Biochemist: The target is acyl carrier protein 1: MDNIEQRVKKIVAEQLGVAEADIKNESSFVNDLGADSLDTVELVMALEDEFGMEIPDEEAEKITTVQQAIDYARANVKA

The starting antibody Fv is: VH: EVQLVQSGAEVKKPGESLKISCKASGYTGTKKYVGWVRQMPGKGLEWMGIIFEDDSATRYSPSFQGQVTISADKSISTAYLQWSSLKASDTAMYYCARLDLKLRPLLYWGQGTLVTVSS VL: DIQMTQSPSSLSASVGDRVTITCQASQDIKRYLNWYQQKPGKAPKLLIYDASTLQTGVPSRFSGSGSGTDFTLTISSLQPEDIATYYCQQGYSPFSMTFGQGTKVEIK

A model of the two together, with the target as the first chain:
């Protein structure tokens, strides 16, 4: 598991109150992990803080699964 | 253009119930976050809580948890703030506001609803 | 809760004066600090977000600075229409937002 994937899963586990081991890359925040819409806002903000990035509203709306969060972080983390 | 239109001023007695409304129009995105802010006479702004209209997810400021109910009817783009039993200390101006995705700035505000509760 | 302390509570200044209002957070809130203007009898209006970004349509005499715990709103040349109460607000805690107590600005 690479560093970005592990960091994303840790944030998801903390924000949604689920065990990290229960998180699959394909997991939907709402449908699989029990998030409501406000949980997903808080999750996006936590990802921004962790990776030092800004996620525009339009892009944040597209981040609905763990894999999508990982993909976004990989594409946007600064060196 | 985003507009938030609140219901009219209310004059009530202690113990009465009340439900005030905030109707939104002009939204172009998928997100409909509505927050409520209290301003007691001569006092500052106080955050009360937020609702996302589409799934009715709510969060309350600790000071207002259990004191009011925030709700919404997404079919008419309307959020509500209600009391089951008003107190004189509920006399205040109540604003609704639209929040950004990140819930940071309160960009659009309703005109306010003045609630007066007197015995 | 994150406490927001504004200074001063009120001030009186002449047209053309530079006015400075400060806001202090009880913990590091990075740049997640907003400023609002509320004129008597009106709803608040967003002036500045993310500490220093001027909202569309706000006159350039308004500016914001700071990060972490200490923030400043500056009006470079006070105008009569700037009579209002100004509030800072932290957006760092998305569901536990807090406002400063307000700064009333008057023309003397």
């Amino acid at each position: 598991m690479d560093n970005i994937e592990q960091r994303v899963k840790k944030i998801v586990a903390e924000q949604l109150g689920v065990a990290e081991a229960d998180i699959k890359n394909e997991s939907s925040f709402v449908n699989d992990l029990g998030a409501d819409s406000l949980d997903t806002v808080e999750l996006v903000m936590a990802l921004e803080d962790e990776f030092g990035m800004e996620i525009p509203d339009e892009e944040a709306e597209k981040i609905t699964t763990v894999q999508q969060a990982i993909d976004y972080a990989r594409a946007n983390v600064k060196a | 253009e985003v507009q938030l239109v609140q219901s009219g001023a209310e004059v009530k007695k202690p113990g009465e119930s009340l439900k005030i409304s905030c109707k939104a129009s002009g939204y172009t995105g998928t997100k409909k976050y509505v927050g409520w802010v209290r301003q007691m006479p001569g006092k500052g702004l106080e955050w009360m809580g937020i609702i996302f209209e589409d799934d009715s997810a709510t969060r309350y400021s600790p000071s207002f948890q259990g004191q009011v109910t925030i709700s919404a009817d997404k079919s008419i783009s309307t959020a509500y703030l209600q009391w089951s039993s008003l107190k004189a200390s509920d006399t205040a101006m109540y604003y609704c506001a639209r929040l950004d995705l990140k819930l940071r700035p309160l960009l659009y505000w309703g005109q306010g609803t003045l609630v007066t509760v007197s015995s | 809760d994150i406490q927001m302390t504004q200074s001063p509570s009120s001030l009186s200044a002449s047209v053309g004066d530079r006015v400075t209002i400060t806001c202090q957070a009880s913990q590091d809130i990075k740049r997640y600090l907003n400023w609002y203007q509320q004129k008597p009898g009106k709803a608040p209006k967003l002036l500045i977000y993310d500490a220093s970004t001027l909202q569309t349509g706000v006159p350039s005499r308004f500016s914001g600075s700071g990060s972490g715990t200490d923030f400043t709103l500056t009006i470079s040349s006070l105008q009569p229409e700037d009579i209002a109460t100004y509030y800072c607000q932290q957006g760092y805690s998305p569901f536990s937002m807090t406002f400063g107590q307000g700064t009333k600005v008057e023309i003397k």

What does the site look like?

Structural biologist: It is mostly helical, with the target's hydrophobic Leu38, Val41 and Met45 set among Ser37 and acidic residues, including Asp36, Asp39, Glu42, Glu48 and Asp49. Antibody residues are marked heavy or light, and unmarked ones are the target's. Numbering runs sequentially along each chain. All structures and outcomes here are computed predictions, not measurements.

Biochemist: Trial 1 combines heavy Thr30Leu in CDR-H1, heavy Phe52Asn in CDR-H2 and light Phe95Leu in CDR-L3. What happens?

Structural biologist: Originally the threonine hydrogen-bonds to Glu61, heavy Phe52 rests on Ser37, and light Phe95 on Leu38 and Glu42. The variant ranks higher and becomes the baseline. Heavy Asn52 hydrogen-bonds to Ser37, plausibly suiting that hydroxyl better than a ring does. Light Leu95 keeps its predecessor's partners, while heavy Leu30 meets Glu58 and heavy Lys31 leaves Glu61.

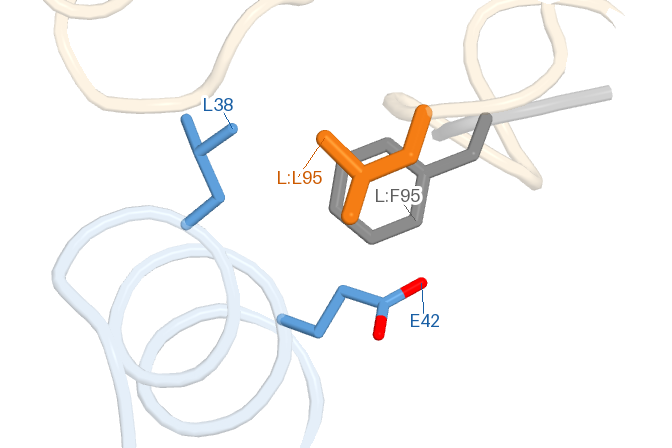
Light Phe95Leu beside Leu38 and Glu42, with the old side chain gray, the new one orange and target residues blue. The close-ups each come from a single predicted structure, whose polar contacts are dashed; some don't hold up in repeat predictions, and the text doesn't count them.

Biochemist: Trial 2 makes heavy Gly29Thr, Asp55Tyr and Leu103Ile, plus light Pro94Tyr. How does it fare?

Structural biologist: The glycine has no lasting contact, the aspartate hydrogen-bonds to Ser37, the leucine touches Val41, and the proline Met45. This set ranks far lower and is dropped. The complex cannot be placed reliably, so there are no contacts to explain why.

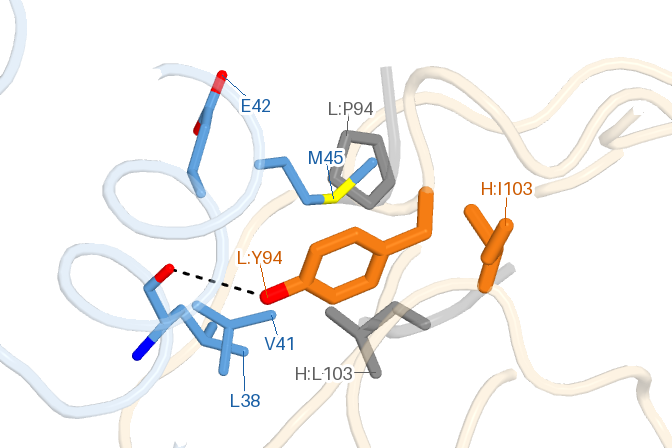
Light Pro94Tyr and heavy Leu103Ile with target Leu38, Val41, Glu42 and Met45.

Biochemist: And trial 3, heavy Leu103Ile with light Lys30Leu, Tyr32His and Ser96Gln?

Structural biologist: Heavy Leu103 lies against Val41. In CDR-L1, the lysine forms a salt bridge with Asp49 and the tyrosine grazes Glu48 and Asp49; the CDR-L3 serine has no regular partner. The combination is predicted to be helpful and is kept. Light His32 hydrogen-bonds to Asp49 and touches Met45, perhaps offsetting the lost bridge. Light Leu30 rests against Asp49, while heavy Ile103 and light Gln96 make no lasting contact.

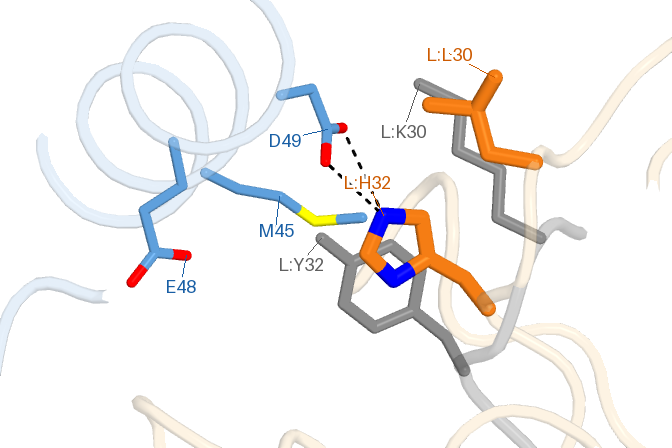
Light Tyr32His and Lys30Leu near target Met45, Glu48 and Asp49.

Biochemist: What about trial 4, heavy Leu30Val and Leu101Ile with light Tyr92Asp?

Structural biologist: Heavy Leu30 currently contacts Asp57 and Glu58, heavy Leu101 in CDR-H3 contacts Val41 and Asp57, and the tyrosine skims Met45 and Asp49. The variant underperforms in silico, so the baseline stays. Heavy Val30 disengages, and heavy Ile101 exchanges Val41 for Glu61, probably a poor trade for a hydrophobic side chain. Light Asp92 only brushes Met45 and brings negative charge toward an acidic surface.

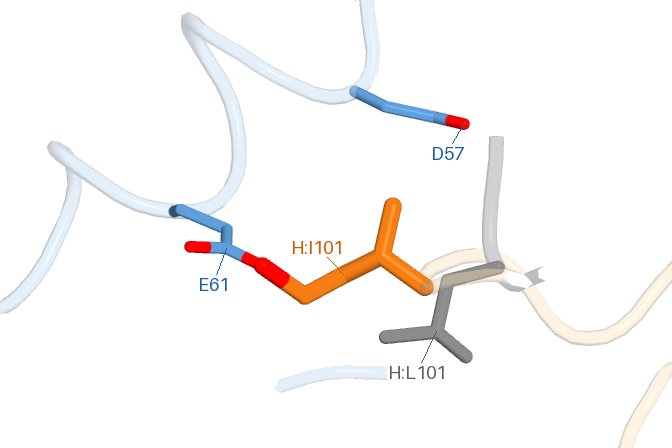
Heavy Leu101Ile by target Asp57 and Glu61, with the old binder laid onto the new pose.

Biochemist: Trial 5 pairs heavy Lys102Tyr with light Pro94Tyr. What follows?

Structural biologist: The lysine lightly touches Ile55, Pro56 and Asp57, and the proline sits against Glu42 and Met45. The pair is expected to hurt and is set aside. Heavy Tyr102 meets Glu48 and hydrogen-bonds to the Ile55 backbone, and heavy Arg104 gains a salt bridge with Asp49. But light Tyr94 loses Met45 and only grazes Glu42, suggesting that its ring fits poorly.

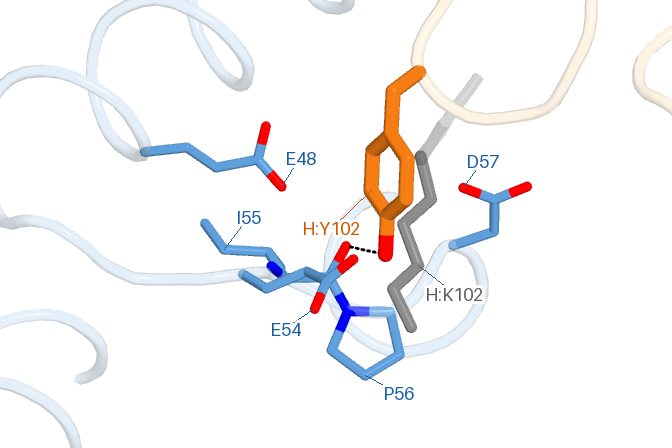
Heavy Lys102Tyr with target Glu48, Ile55, Pro56 and Asp57.

Biochemist: Trial 6 brings heavy Ser56Gly, Ala57Val, Pro105Ala and Leu107Glu. What do they do?

Structural biologist: Of the old residues, only the CDR-H2 alanine has a steady partner, Leu38. The variant outperforms the baseline in silico and replaces it. The larger heavy Val57 reaches Asp36 as well, while the other new residues still lack steady contacts. In CDR-H3, heavy Leu101 gains Met45, heavy Arg104 bonds to the Met45 backbone and pairs with Asp49, and heavy Asp100 is no longer near the like-charged Asp57. Some benefit may therefore come indirectly, through loop shape.

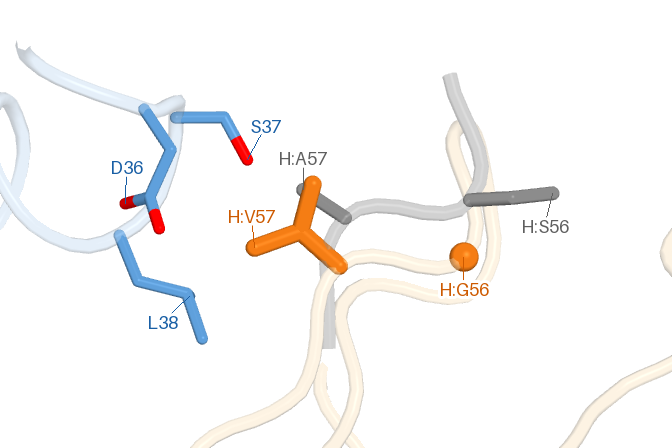
Heavy Ala57Val and Ser56Gly beside target Asp36, Ser37 and Leu38.

Biochemist: How about heavy Val57Lys and light Leu95Ile in trial 7?

Structural biologist: The valine touches Asp36 and Leu38, the leucine Leu38 and Glu42. The pair is predicted to be harmless but no real gain, so it is not kept. Those contacts persist, and light Ile95 adds Val41 and a backbone hydrogen bond to Glu42. Heavy Leu101 loses Met45, so gains and losses may cancel.

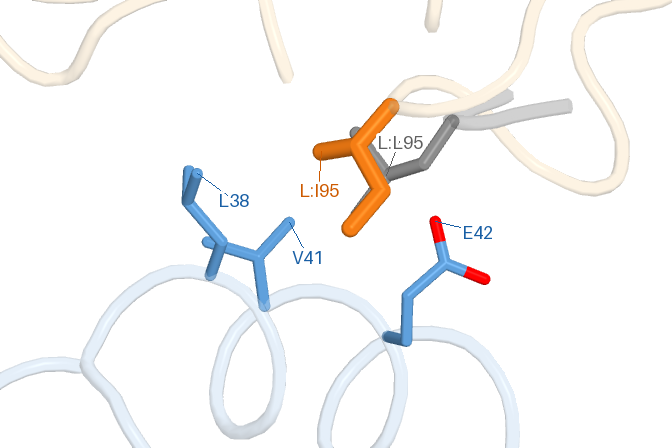
Light Leu95Ile with target Leu38, Val41 and Glu42.

Biochemist: Trial 8 is heavy Leu30Lys with heavy Val57Trp. Where does it rank?

Structural biologist: This leucine now has no stable contact, and the valine covers Asp36 and Leu38. The variant ranks lower and is discarded. Heavy Lys30 reaches Glu61 and heavy Trp57 keeps the valine's partners, so the contacts do not explain the drop.

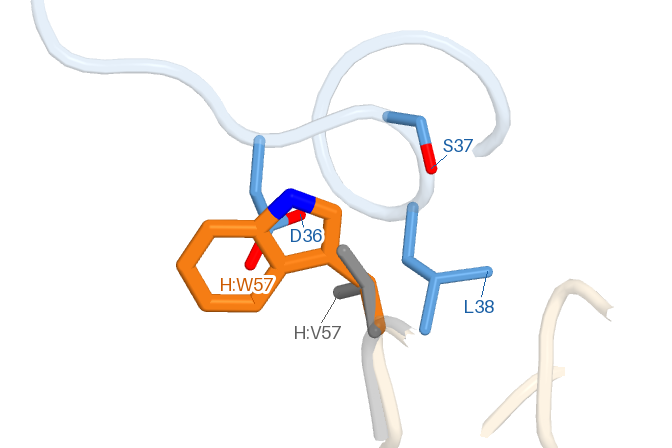
Heavy Val57Trp near target Asp36, Ser37 and Leu38.

Biochemist: What comes of trial 9, heavy Asp55Glu and Arg59Ile with light Leu30Phe?

Structural biologist: In CDR-H2, the aspartate hydrogen-bonds to Ser37, while the arginine lies on Leu38 and forms salt bridges with Asp36 and Asp39. The leucine touches Asp49. The variant is predicted to bind far worse, and the baseline holds. Heavy Glu55 and light Phe30 retain their contacts, but heavy Ile59 keeps only Leu38. Lost charge pairing is the likeliest cause, though heavy Asn52 also loses Ser37 and heavy Tyr33 loses Val41.

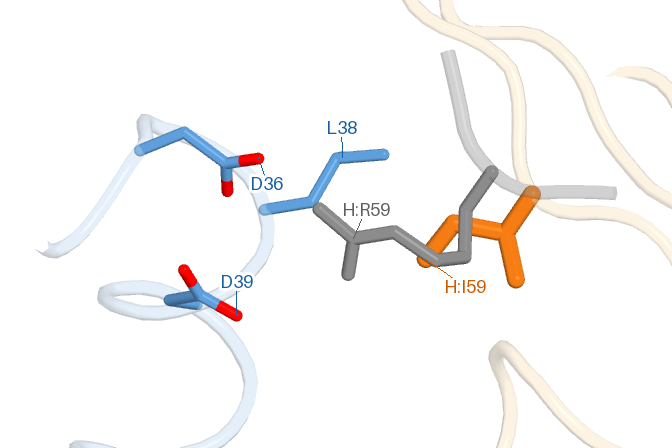
Heavy Arg59Ile with target Asp36, Leu38 and Asp39.

Biochemist: And heavy Lys31Arg with heavy Thr58Glu, in trial 10?

Structural biologist: The lysine has no consistent partner, and the threonine just brushes Leu38. The ranking is about level, leaving the baseline in place. The replacements are equally peripheral, which probably explains the indifference.

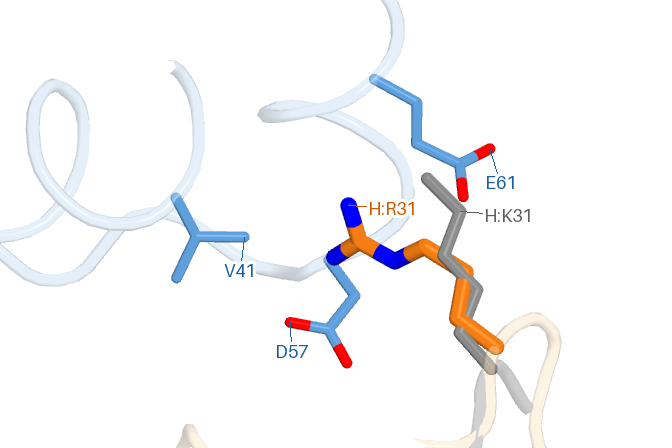
Heavy Lys31Arg with target Val41, Asp57 and Glu61.

Biochemist: Trial 11 has heavy Asp55Asn and Thr58Ser, with light Leu30Ile and Leu95Tyr. What is the prediction?

Structural biologist: In that order, the old residues bond to Ser37, graze Leu38, touch Asp49, and lie against Leu38 and Glu42. The set is predicted to be very harmful and is dropped. Those contacts survive, and light Tyr95 adds Val41. Yet heavy Tyr33 loses Val41, heavy Asn52 loses Ser37 and heavy Val57 loses Asp36. The new tyrosine's bulk or the altered CDR-H2 may unsettle these neighbors.

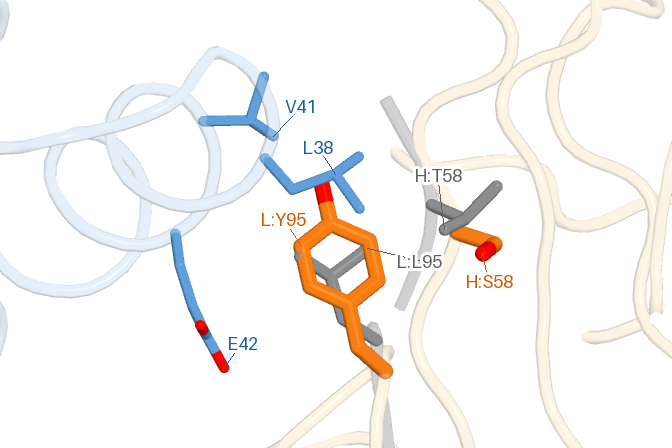
Light Leu95Tyr and heavy Thr58Ser near target Leu38, Val41 and Glu42.

Biochemist: What does trial 12 show for heavy Arg59Trp and light His32Asn?

Structural biologist: The arginine bridges to Asp36 and Asp39 alongside Leu38, and the histidine hydrogen-bonds to Asp49. Predicted binding is worse, so neither mutation is kept. Heavy Trp59 merely skims Leu38, and light Asn32 scarcely reaches Asp49. Losing those polar contacts apparently outweighs a new backbone hydrogen bond from light Leu95 to Glu42.

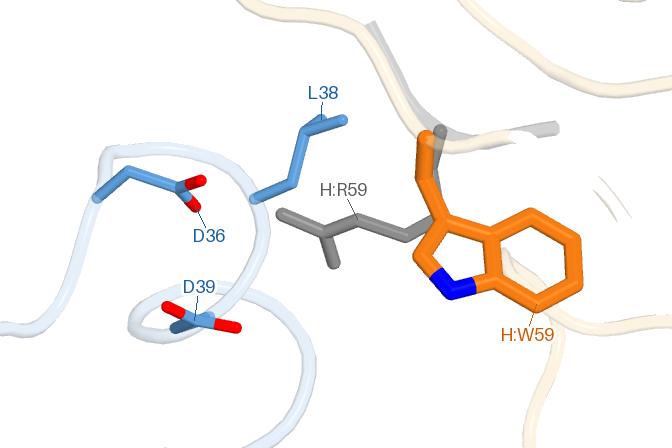
Heavy Arg59Trp beside target Asp36, Leu38 and Asp39.

Biochemist: Trial 13 combines heavy Tyr33Val and Arg104Met with light Leu95Tyr. How does that go?

Structural biologist: Heavy Tyr33 covers Leu38 and Val41, and the leucine Leu38 and Glu42. The arginine lies along Met45, bonds to its backbone and pairs with Glu48 and Asp49. In silico the variant underperforms, and the baseline remains. Heavy Val33 loses contact, while light Tyr95 touches Leu38 and bonds to its backbone. Heavy Met104 keeps only the Met45 packing, and heavy Leu101 leaves Met45. The missing charge plausibly matters, although heavy Lys102 picks up Glu48 and the Ile55 backbone, and heavy Ile50 gains Leu38.

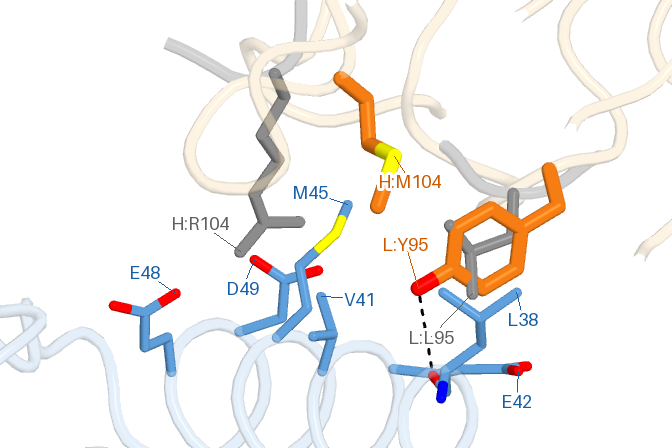
Heavy Arg104Met and light Leu95Tyr with target Leu38, Glu42, Met45, Glu48 and Asp49.

Biochemist: And trial 14, heavy Arg59Lys and Leu101Ser with light Leu30Asn and Leu95Pro?

Structural biologist: The arginine engages Asp36, Leu38 and Asp39. Heavy Leu101 covers Val41 and Met45, light Leu30 meets Asp49, and light Leu95 meets Leu38 and Glu42. These mutations are expected to hurt and are not adopted. Heavy Lys59 preserves the arginine's contacts, salt bridges included, but the leucines' replacements only graze the target. That points to lost packing.

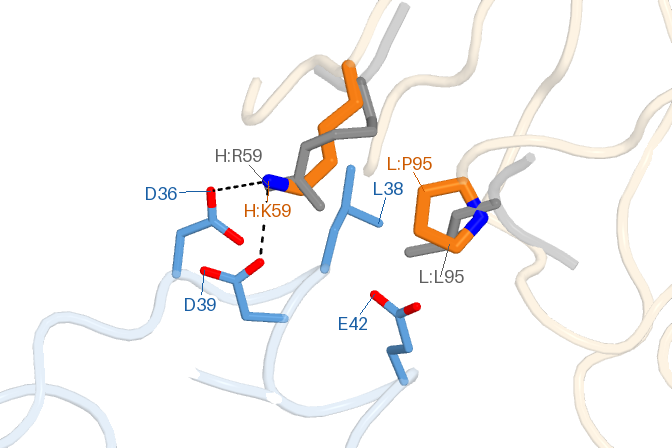
Heavy Arg59Lys and light Leu95Pro near target Asp36, Leu38, Asp39 and Glu42.

Biochemist: Trial 15 makes heavy Val57His, Arg59Gln, Leu101Tyr and Arg104Lys. With what result?

Structural biologist: The valine touches Asp36 and Leu38, and the leucine Val41 and Met45. Heavy Arg59 pairs with Asp36 and Asp39, heavy Arg104 with Glu48 and Asp49. The variant ranks far lower and is discarded. Heavy His57 keeps its contacts, but heavy Gln59 trades the salt bridges for a hydrogen bond to Asp39, and heavy Tyr101 shifts to Asp57. Heavy Lys104 hardly reaches Glu48, so positive charge alone may not suffice there.

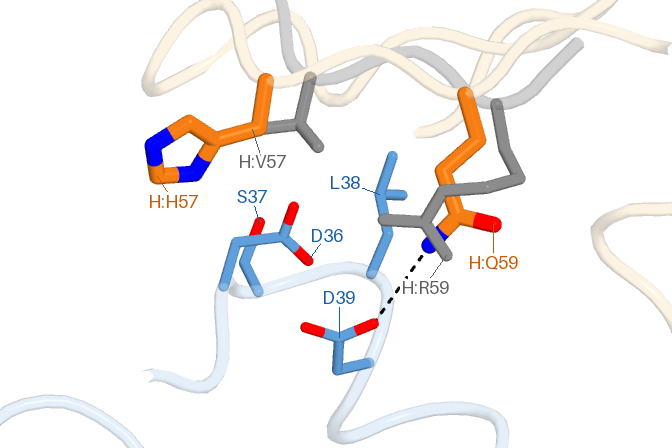
Heavy Arg59Gln and Val57His with target Asp36, Ser37, Leu38 and Asp39.

Biochemist: What about trial 16, heavy Tyr33Leu with light Pro94Ala?

Structural biologist: The tyrosine rests on Leu38 and Val41, the proline on Met45. This variant is predicted to bind better and becomes the baseline. Light Ala94 keeps Met45, while heavy Leu33 only brushes the tyrosine's partners. Heavy Lys31 and light Leu95 gain Val41, though heavy Leu101 loses Met45. Smaller side chains may let their neighbors settle around Val41.

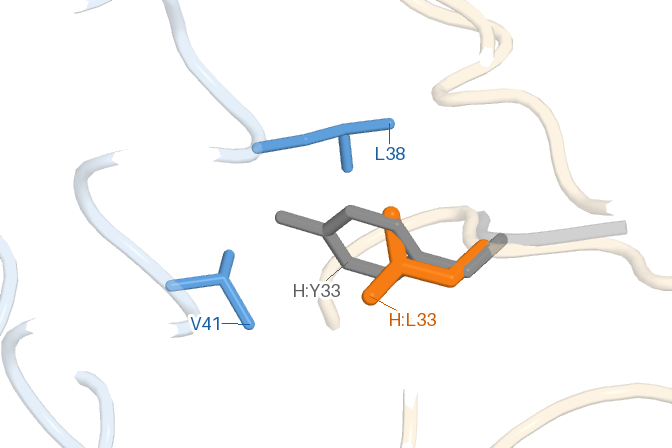
Heavy Tyr33Leu beside target Leu38 and Val41.

Biochemist: Trial 17 brings heavy Ile50Trp, Asn52Gln, Arg59Tyr and Leu101Ala. How does it compare?

Structural biologist: The isoleucine skims Leu38, the asparagine bonds to Ser37, the arginine holds Asp36, Leu38 and Asp39, and the leucine touches Val41. The set underperforms badly in silico and is dropped. Heavy Trp50 has no lasting contact and the other replacements make only glancing ones, although heavy Leu30 gains Glu61. Giving up charge pairing, hydrogen bonding and packing together probably explains the fall.

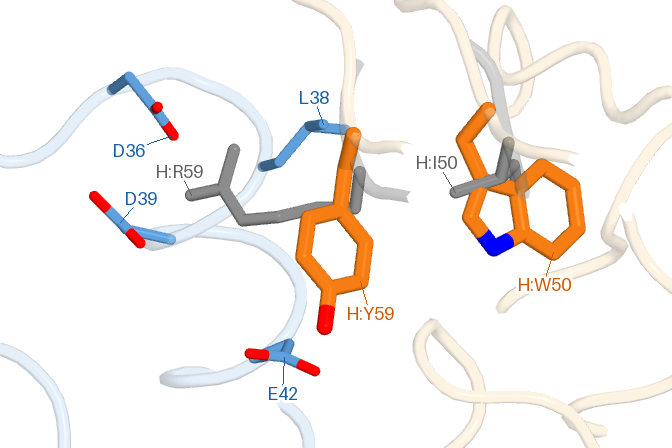
Heavy Arg59Tyr and Ile50Trp with target Asp36, Leu38, Asp39 and Glu42.

Biochemist: Which design is best overall?

Structural biologist: The one from trial 16, which also carries the mutations of trials 1, 3 and 6. It ranks far higher than the start, with a confidently predicted interface: VH: EVQLVQSGAEVKKPGESLKISCKASGYTGLKKLVGWVRQMPGKGLEWMGIINEDDGVTRYSPSFQGQVTISADKSISTAYLQWSSLKASDTAMYYCARLDLKIRALEYWGQGTLVTVSS VL: DIQMTQSPSSLSASVGDRVTITCQASQDILRHLNWYQQKPGKAPKLLIYDASTLQTGVPSRFSGSGSGTDFTLTISSLQPEDIATYYCQQGYSALQMTFGQGTKVEIK

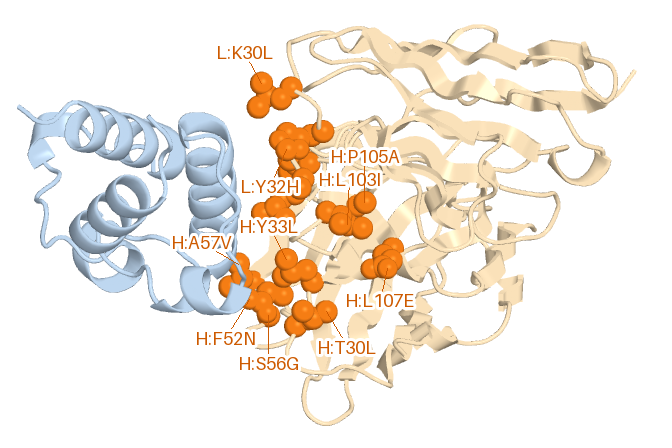
The final complex, with the target pale blue, the binder pale orange and side chains that differ from the start as orange spheres.

Biochemist: So what does this target want from a binder?

Structural biologist: Mutations always come in groups here, so individual roles are inferred. The predictions favor an arginine at each acidic end of the hydrophobic patch: heavy Arg59 for Asp36 and Asp39, and heavy Arg104 for Glu48 and Asp49. Each pairs charges while also lying against a hydrophobic residue, Leu38 or Met45. They also favor hydrogen bonds from heavy Asn52 and Asp55 to Ser37, and from light His32 to Asp49.

Over the patch itself, modest hydrophobic side chains rank well: valine at heavy 57, leucine at heavy 101, alanine at light 94, and leucine or isoleucine at light 95. Heavy Lys31 adds contact with Val41 and a salt bridge to Glu61. The predictions lean against replacing either arginine or heavy Leu101, and against tyrosine at light 94 or 95, since every variant with such a mutation ranks lower.